A tyrosine on a loop of the bacterial endolytic peptidoglycan transglycosylase RlpA stood out at this site, cradled between a strand and a helix of an 89-residue minibinder.

Target sequence: MVSKAKLAIIGLAAAGAVGVTLQASTPAEAQSGAASWYGPGFQGRRTANGERFNTHALTAAHRRLPFGARVRVTNTANGRSVVVRINDRGPYVGGRVIDLSQASARAIGMSGVARVRLSRL

Starting binder: MSEEERKRKVRELMEKLAPKVKEKLEKLLKEAGVDLKIEKVEVAQVEVDWARLGIFFKDDSAQSIIVPKNHTEEEVEELLRQFVEDLRQ

Predicted starting complex, target first:
Amino acid sequence: MVSKAKLAIIGLAAAGAVGVTLQASTPAEAQSGAASWYGPGFQGRRTANGERFNTHALTAAHRRLPFGARVRVTNTANGRSVVVRINDRGPYVGGRVIDLSQASARAIGMSGVARVRLSRL
Amino acid sequence: MSEEERKRKVRELMEKLAPKVKEKLEKLLKEAGVDLKIEKVEVAQVEVDWARLGIFFKDDSAQSIIVPKNHTEEEVEELLRQFVEDLRQ
């Protein structure tokens, strides 16, 4: 029953309506990839949104998410997560999806680069 | 090779790259009409196979790029273009 209704939605709607339901249910904000974290040398400098970088705050850099967005970052190796606020742009490197404050990296037990899953709150 | 020796080699590589990044970035900022003056570009973080170059501006702001040890000149150029494009937004 459920699978037939799902296929009907995929169809024209069902075959054709597949796109509507699946697109609506696809978490466009969900993202997976490598995370890194800032070293201590940026403390006190302005981030891209104009605030002062604070290594103790739960903040992060992302290329596209709006400033102020809250993102759950989950370290896939250990299952730990932290919620960060986007206050900066970057990271500028292929294959990285987020660049964490030191406090944020510590909260998810990172040792260097980690694989993470992002989900926007 | 020890982890410390690997990091030292990455630092040496990136210290040579930093002034080149500064020059390229100054050109790109000028071409994009972005009025930011670079104070310095320096190695801010070193790992065994990548480093972070800190880009520090005279208005007290900072940004960075992450550069793999095995980068190409074209890859660095692309990172800097992405960086400048984000500043315009």
């Amino acid at each position: 029953m459920v699978s037939k209704a799902k296929l009907a939605i995929i169809g024209l709607a069902a075959a054709g309506a597949v796109g509507v339901t699946l697109q609506a249910s696809t978490p466009a904000e969900a993202q997976s990839g490598a995370a890194s974290w800032y070293g201590p040398g940026f403390q006190g400098r302005r981030t891209a949104n104009g605030e002062r970088f604070n290594t103790h705050a739960l903040t992060a850099a992302h290329r596209r998410l709006p400033f102020g967005a809250r993102v759950r970052v989950t370290n896939t190796a250990n299952g730990r997560s932290v919620v960060v606020r986007i206050n900066d742009r970057g990271p500028y490197v292929g294959g990285r999806v987020i660049d964490l404050s030191q406090a944020s990296a510590r909260a998810i037990g990172m040792s260097g680069v980690a694989r993470v899953r992002l989900s926007r709150l | 090779m020890s982890e410390e020796e690997r990091k030292r080699k990455v630092r040496e590589l990136m210290e040579k790259l930093a002034p080149k990044v500064k020059e390229k970035l100054e050109k790109l900022l000028k071409e994009a009409g972005v009025d930011l003056k670079i104070e310095k570009v320096e190695v801010a973080q070193v790992e065994v196979d990548w480093a972070r170059l800190g880009i520090f501006f005279k208005d007290d702001s900072a940004q960075s790029i992450i550069v793999p040890k095995n980068h190409t000149e074209e890859e660095v150029e692309e990172l800097l273009r992405q960086f400048v494009e984000d500043l315009r937004q």

That residue, target Tyr92, met the binder's third strand and second helix. The same strand paired with the backbone of target Arg46, while side chains from across the binder's sheet gathered around target Phe42 and Arg45. All structures and binding outcomes here were computed, with no measurements behind them. Each variant was built on the best design so far, called the template.

## Variant 1: F83L

Computationally, the binder carrying F83L bound far more favorably than the starting design, and it became the template. This second-helix position lay against target Tyr92 both before and after. Leucine may have fitted beside the ring more easily than phenylalanine, though the contacts alone did not explain the gain.

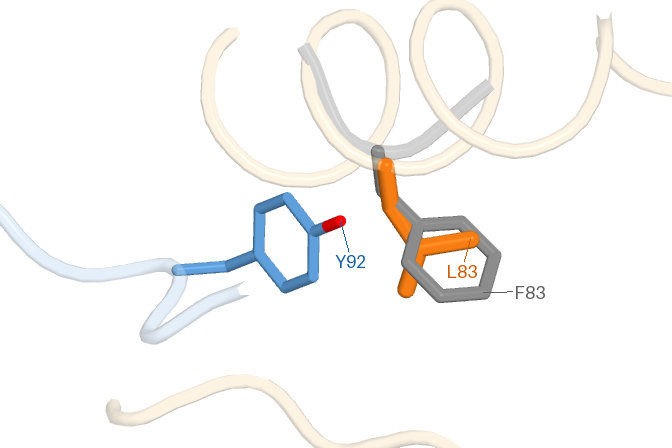
F83L beside target Tyr92, with the old side chain in gray, the new one in orange and the target in blue. Each close-up shows one of several predicted models, with close polar atoms joined by dashes; the text follows the consensus of the predictions, so the two can differ.

## Variant 2: Q45S+S61T+L83I

Against the template, Q45S+S61T+L83I was predicted to be weaker. Binder position 45, on the first strand, lost its faint contact with target Trp37 and Gly39. Thr61 still met target Arg46 and Ile83 still met Tyr92, but binder Ile65 came off that tyrosine, perhaps disturbed by the beta-branched isoleucine at 83.

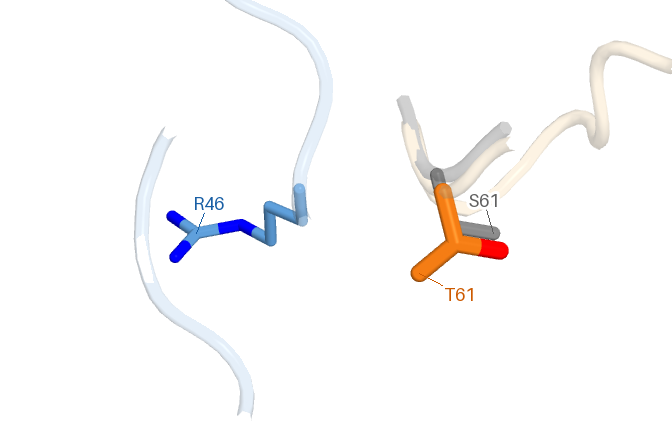
S61T beside target Arg46.

## Variant 3: F56M+I66A

For F56M+I66A, the computed verdict was a severely impaired binder. Met56, on the second strand, stayed against target Phe42 and Arg45, and Ala66, on the third, still reached target Tyr92 and Val93. Both probably buried less nonpolar surface than before. Binder Asp59 also lost its salt bridge to target Arg46.

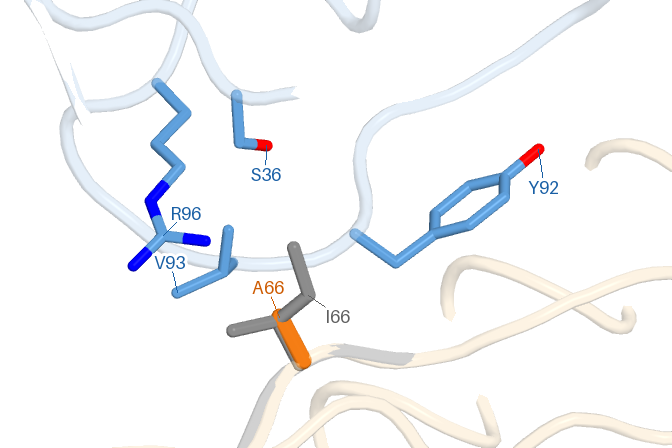
I66A with target Tyr92, Val93 and Arg96.

## Variant 4: Q63M

Q63M left the predicted hold on the target about as it was, so the template stayed. On the third strand, Gln63 had only grazed the target around Asp88 and Tyr92. Methionine settled against the tyrosine, to no evident benefit.

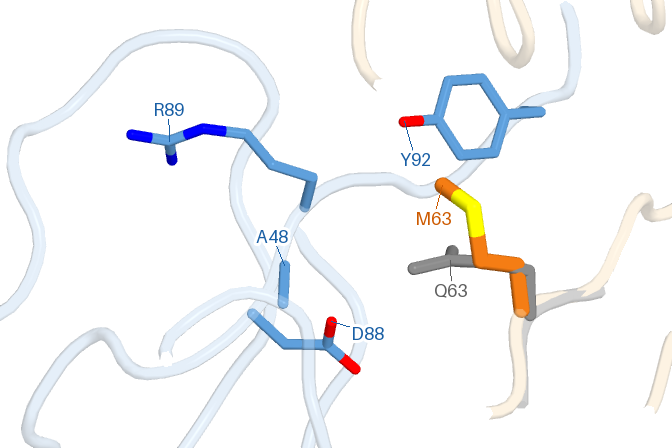
Q63M among target Ala48, Asp88, Arg89 and Tyr92.

## Variant 5: R52K

In the model, R52K bound far less favorably than the template. Binder Arg52, on the second strand, had hydrogen-bonded to the backbone of target Trp37, rested on Phe42 and formed a salt bridge with Asp99. Lysine kept all of these, though binder Asp59 lost its bridge to target Arg46. Arginine's flat, multiply hydrogen-bonding head probably mattered beyond its charge.

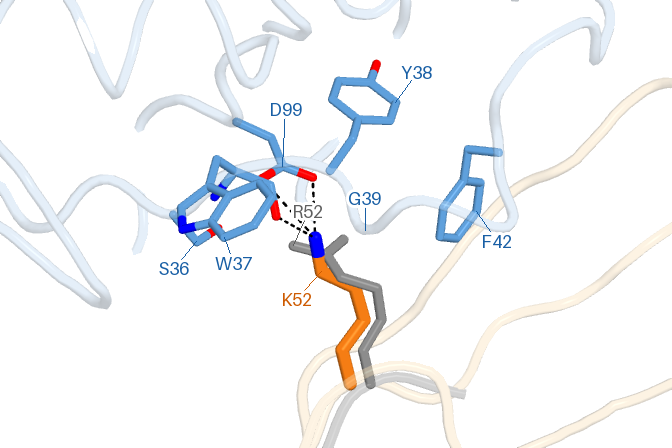
R52K with target Trp37, Phe42 and Asp99.

## Variant 6: F57I

F57I came out weaker than the template in the prediction. This second-strand residue bonded to target Arg45 through its backbone, and isoleucine did the same. Nearby, binder Asp59 lost a backbone hydrogen bond to target Arg46, so phenylalanine may have helped shape the turn into the third strand.

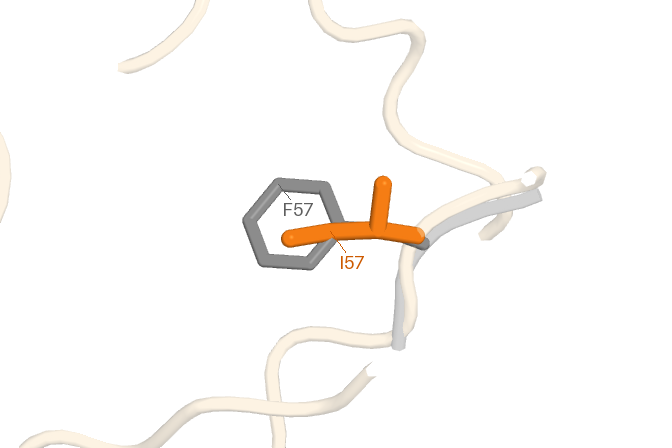
F57I, with no target residue near enough to be drawn.

## Variant 7: A62Q+I66L

The modelled verdict on A62Q+I66L was impaired binding. Both third-strand positions kept their backbone pairing and side-chain contacts, and Gln62 even added a hydrogen bond to target Asp88. Glutamine may have crowded the space by target Phe42 and Arg45, but this variant alone could not separate the mutations.

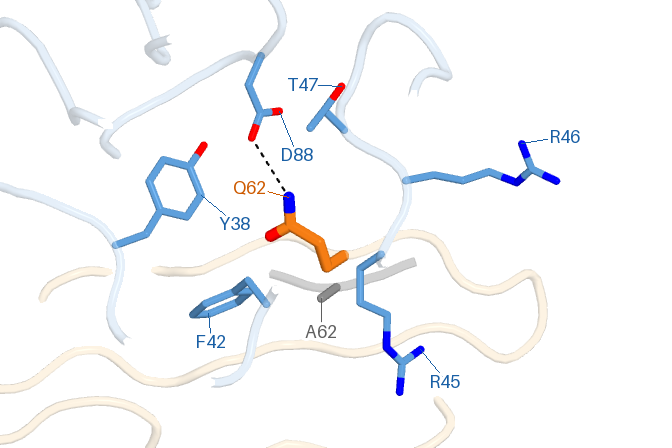
A62Q with target Phe42, Arg45, Arg46 and Asp88.

## Variant 8: E39R+R52N

E39R+R52N left the predicted hold far looser, and the binder could no longer be placed reliably. Glu39, on the first strand, had paired with target Arg45, and binder Arg52 with target Asp99. Reversing one charge and removing the other plausibly spoiled both pairings.

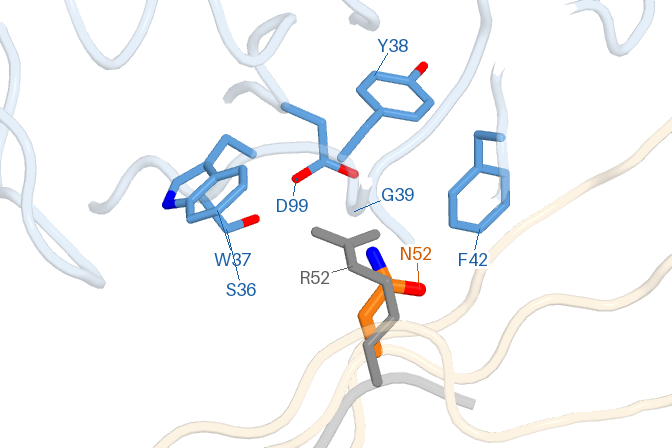
R52N with target Trp37, Phe42 and Asp99.

## Variant 9: E39D+I66V

Computationally, E39D+I66V bound less well than the template. Asp39 lost the salt bridge to target Arg45, presumably for lack of reach. Val66 kept the backbone bond to target Tyr92 and the contact with Val93, using a smaller side chain. Either shortening could have been responsible.

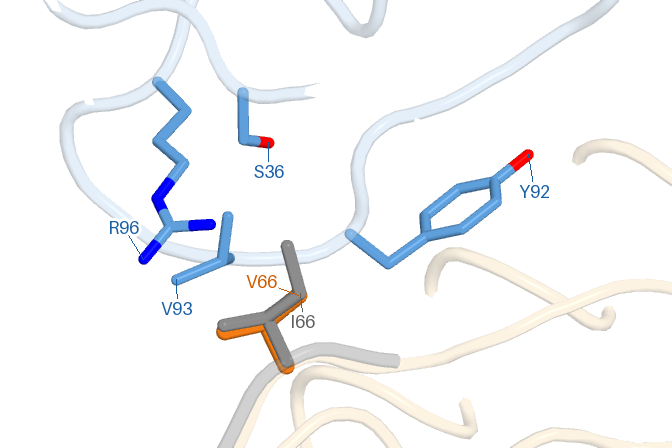
I66V near target Tyr92, Val93 and Arg96.

## Variant 10: D60P+A62L+Q82E

Relative to the template, D60P+A62L+Q82E was predicted to be much weaker. Binder positions 60 and 62 both lost their backbone pairing with target Arg46, and the salt bridge from Asp60 to target Arg52 disappeared. Proline, which lacks an amide hydrogen, and the bulkier leucine could each have disrupted the strand edge. On the second helix, Glu82 turned a hydrogen bond with target Arg63 into a salt bridge but left Tyr92.

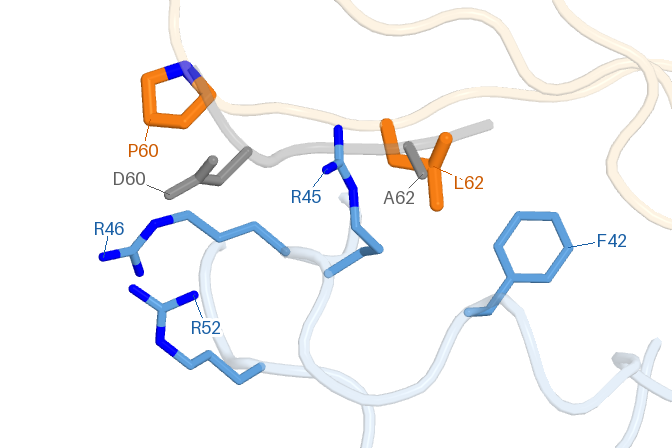
A62L and D60P with target Phe42, Arg45, Arg46 and Arg52.

## Variant 11: E39M+D60E

E39M+D60E was modelled as an equivalent binder and was not carried forward. Glu60 preserved the backbone bond to target Arg46 and the salt bridge to target Arg52. Met39 only brushed target Arg45, suggesting that the bridge there was dispensable, at least alongside Glu60.

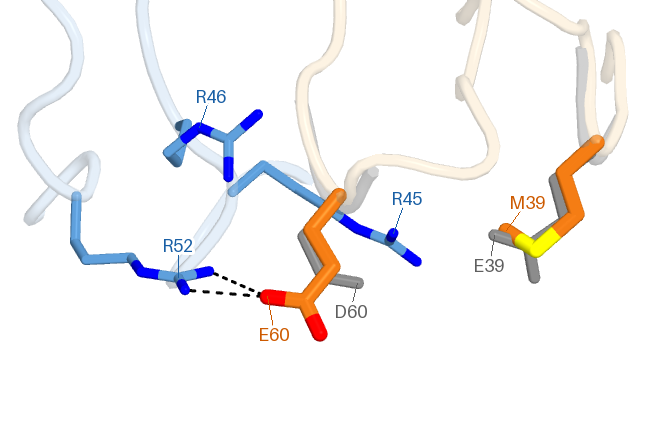
D60E and E39M with target Arg45, Arg46 and Arg52.

## Variant 12: I66L

I66L left the computed hold essentially unchanged, and the template stood. Leucine, the same size as isoleucine, kept the backbone bond to target Tyr92 and lay against Val93. This pointed to A62Q as the likely liability in variant 7.

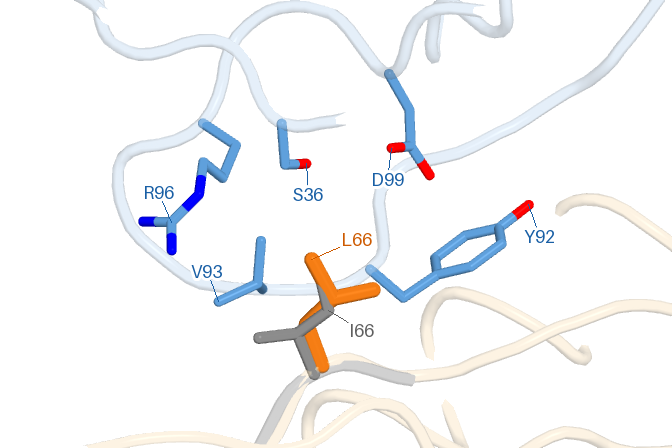
I66L near target Tyr92, Val93 and Arg96.

## Variant 13: D60Y+A62Y

The binder carrying D60Y+A62Y was predicted to bind far less favorably than the template. Tyr62 touched more of the target, including Tyr38, Thr47 and Asp88, but lost its backbone bond to Arg46, from which binder Asp59 and Ser61 also withdrew. Tyr60 gave up the bridge to target Arg52. The ring at 62 probably wedged the strands apart.

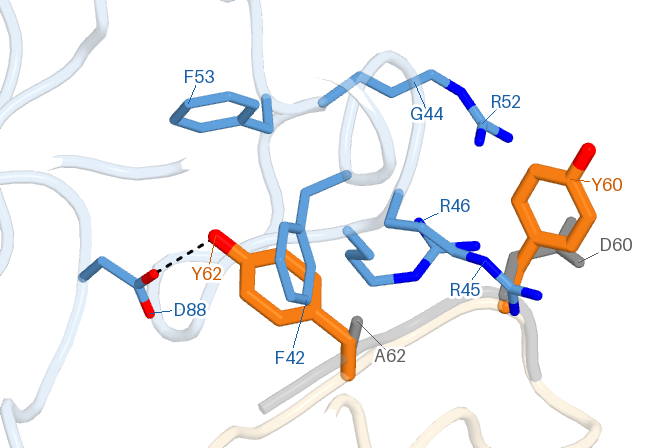
A62Y and D60Y with target Phe42, Arg46, Arg52 and Asp88.

## Variant 14: D60L+S61E+Q63S

D60L+S61E+Q63S was about equal to the template in predicted binding and was not kept. Leu60 lost the salt bridge to target Arg52 but retained the backbone bond to Arg46, while Glu61 and Ser63 made only glancing contacts. At position 60, the backbone seemed to matter more than the charge.

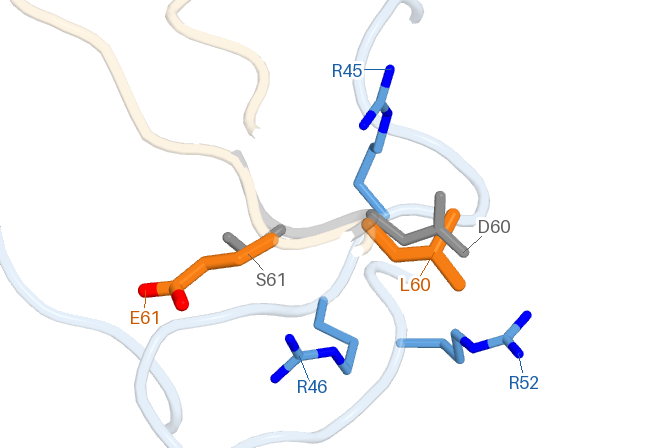
D60L and S61E with target Arg45, Arg46 and Arg52.

## Variant 15: I65L+L83V+D86I

The computed verdict on I65L+L83V+D86I was greatly impaired binding. Leu65 and Val83 both lost steady contact with target Tyr92. Ile86, on the second helix, still touched the ring but could not replace aspartate's hydrogen bond to it or salt bridge to target Arg63. With binder Ile66 also losing its backbone bond, the cradle around the tyrosine appeared to have come apart.

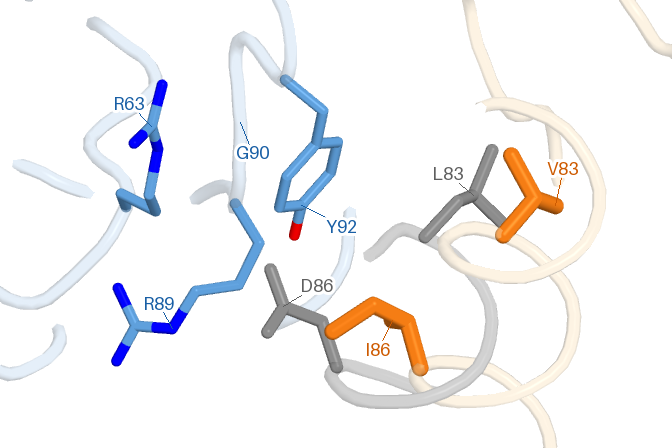
D86I and L83V with target Arg63, Arg89 and Tyr92.

## Variant 16: Q63K+S64N

Q63K+S64N tightened the predicted hold and became the template. Lys63 formed a salt bridge with target Asp88, which glutamine had only skimmed, and neighboring Asn64 lay against target Phe42 as serine had. A firmer polar contact with Asp88 may have helped, but neither mutation was tested alone.

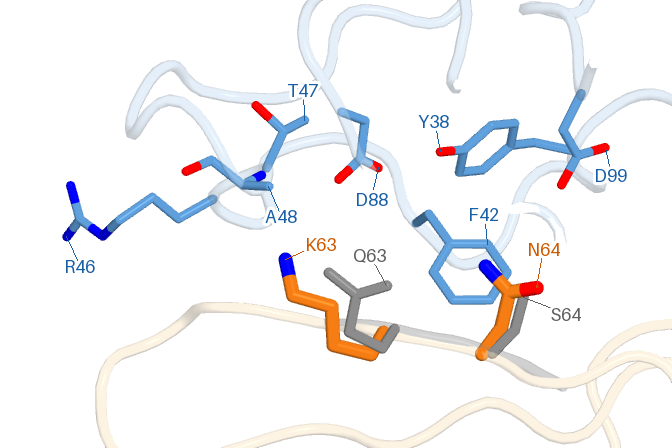
Q63K and S64N with target Tyr38, Phe42 and Asp88.

## Variant 17: R6K+I38V+K63Q

Computationally, R6K+I38V+K63Q bound more favorably than the template and replaced it. Binder positions 6, on the first helix, and 38, in a loop, had no lasting target contact before or after. The restored Gln63 now hydrogen-bonded to target Asp88, so a charge there was apparently unnecessary, and binder Arg52 gained contact with target Tyr38. The source of the improvement remained unclear.

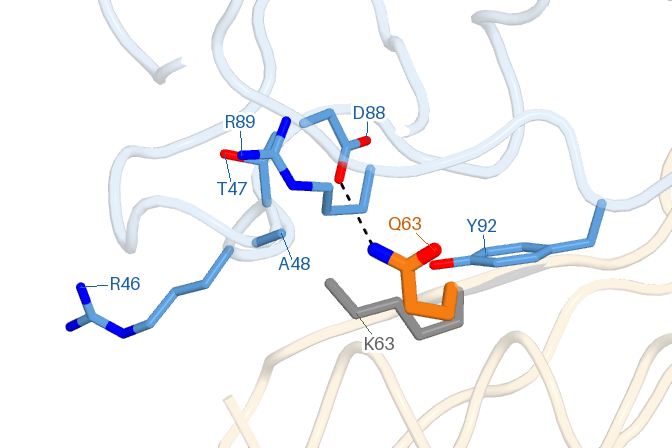
K63Q with target Ala48, Asp88 and Tyr92.

## Variant 18: F56V+D60E+A62R

Against that template, F56V+D60E+A62R was modelled as far weaker. Val56 no longer reached target Phe42 or Arg45, and positions 60 and 62 both lost their pairing with target Arg46. Arg62 also set a positive charge beside target Arg45. Since D60E had been tolerated earlier, the other two mutations were the likelier causes.

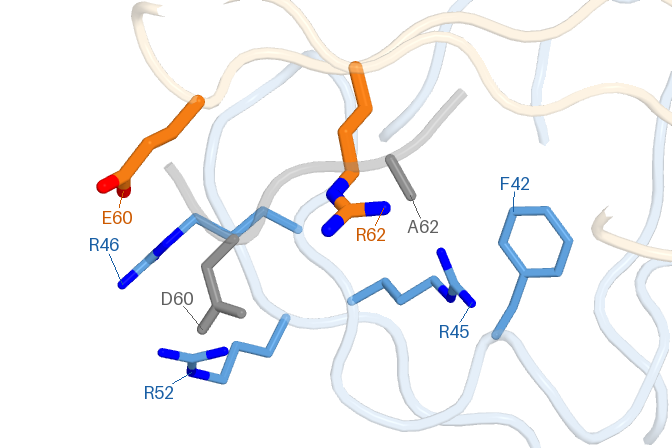
A62R and D60E with target Phe42, Arg45, Arg46 and Arg52.

## Variant 19: A62I

For A62I, the prediction was an impaired binder. Isoleucine kept alanine's contacts with target Phe42, Arg45 and Arg46, but binder Gln63 lost its hydrogen bond to target Asp88. Made alone, this mutation gave the clearest sign that position 62 had little room to spare.

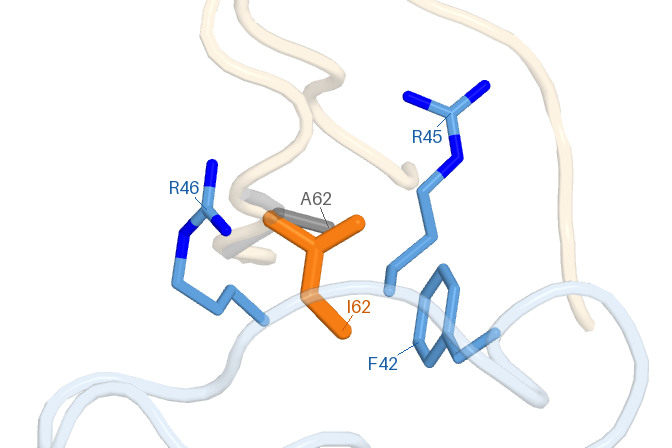
A62I with target Phe42, Arg45 and Arg46.

## The final design and what the target wanted

The best design was variant 17, which carried R6K+I38V+S64N+F83L relative to the start. It was predicted to bind far better than the starting binder, with a confidently modelled interface.

Final binder: MSEEEKKRKVRELMEKLAPKVKEKLEKLLKEAGVDLKVEKVEVAQVEVDWARLGIFFKDDSAQNIIVPKNHTEEEVEELLRQLVEDLRQ

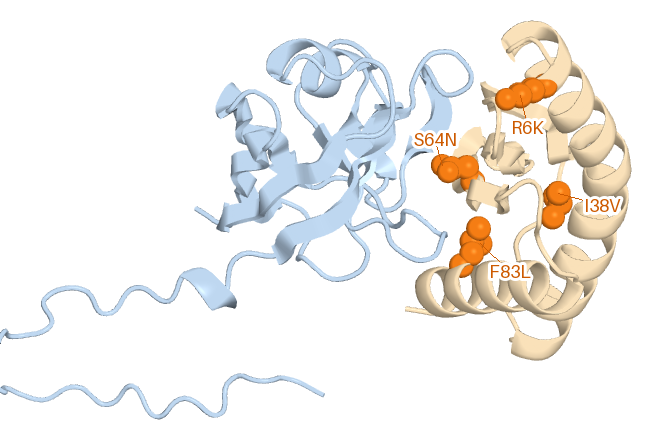
The final complex, with the target in pale blue, the binder in pale orange and side chains that differ from the start as orange spheres.

The predictions favored a binder strand whose backbone paired with target Arg46 through positions 60 and 62, and with target Tyr92 through position 66. Alanine suited 62, where every variant with a larger residue fared worse, even when it added contacts. Position 66 did best with isoleucine or leucine. Around target Tyr92, the favored arrangement was binder Leu83, the only mutation to improve predicted binding alone, together with Ile65, Leu79 and the polar Gln82 and Asp86, a pair that also engaged target Arg63.

Around target Phe42, the models preferred arginine at binder position 52, reaching target Asp99, with phenylalanine at 57 and, on less direct evidence, at 56. Positions 60 and 63 accepted varied side chains, though the best designs had a polar residue at 63 bonded to target Asp88. The changes to avoid were bulk at 62, any tested replacement of binder Arg52 and, judging from combined mutations, proline at 60, smaller residues at 56 or 66, and beta-branching at 83.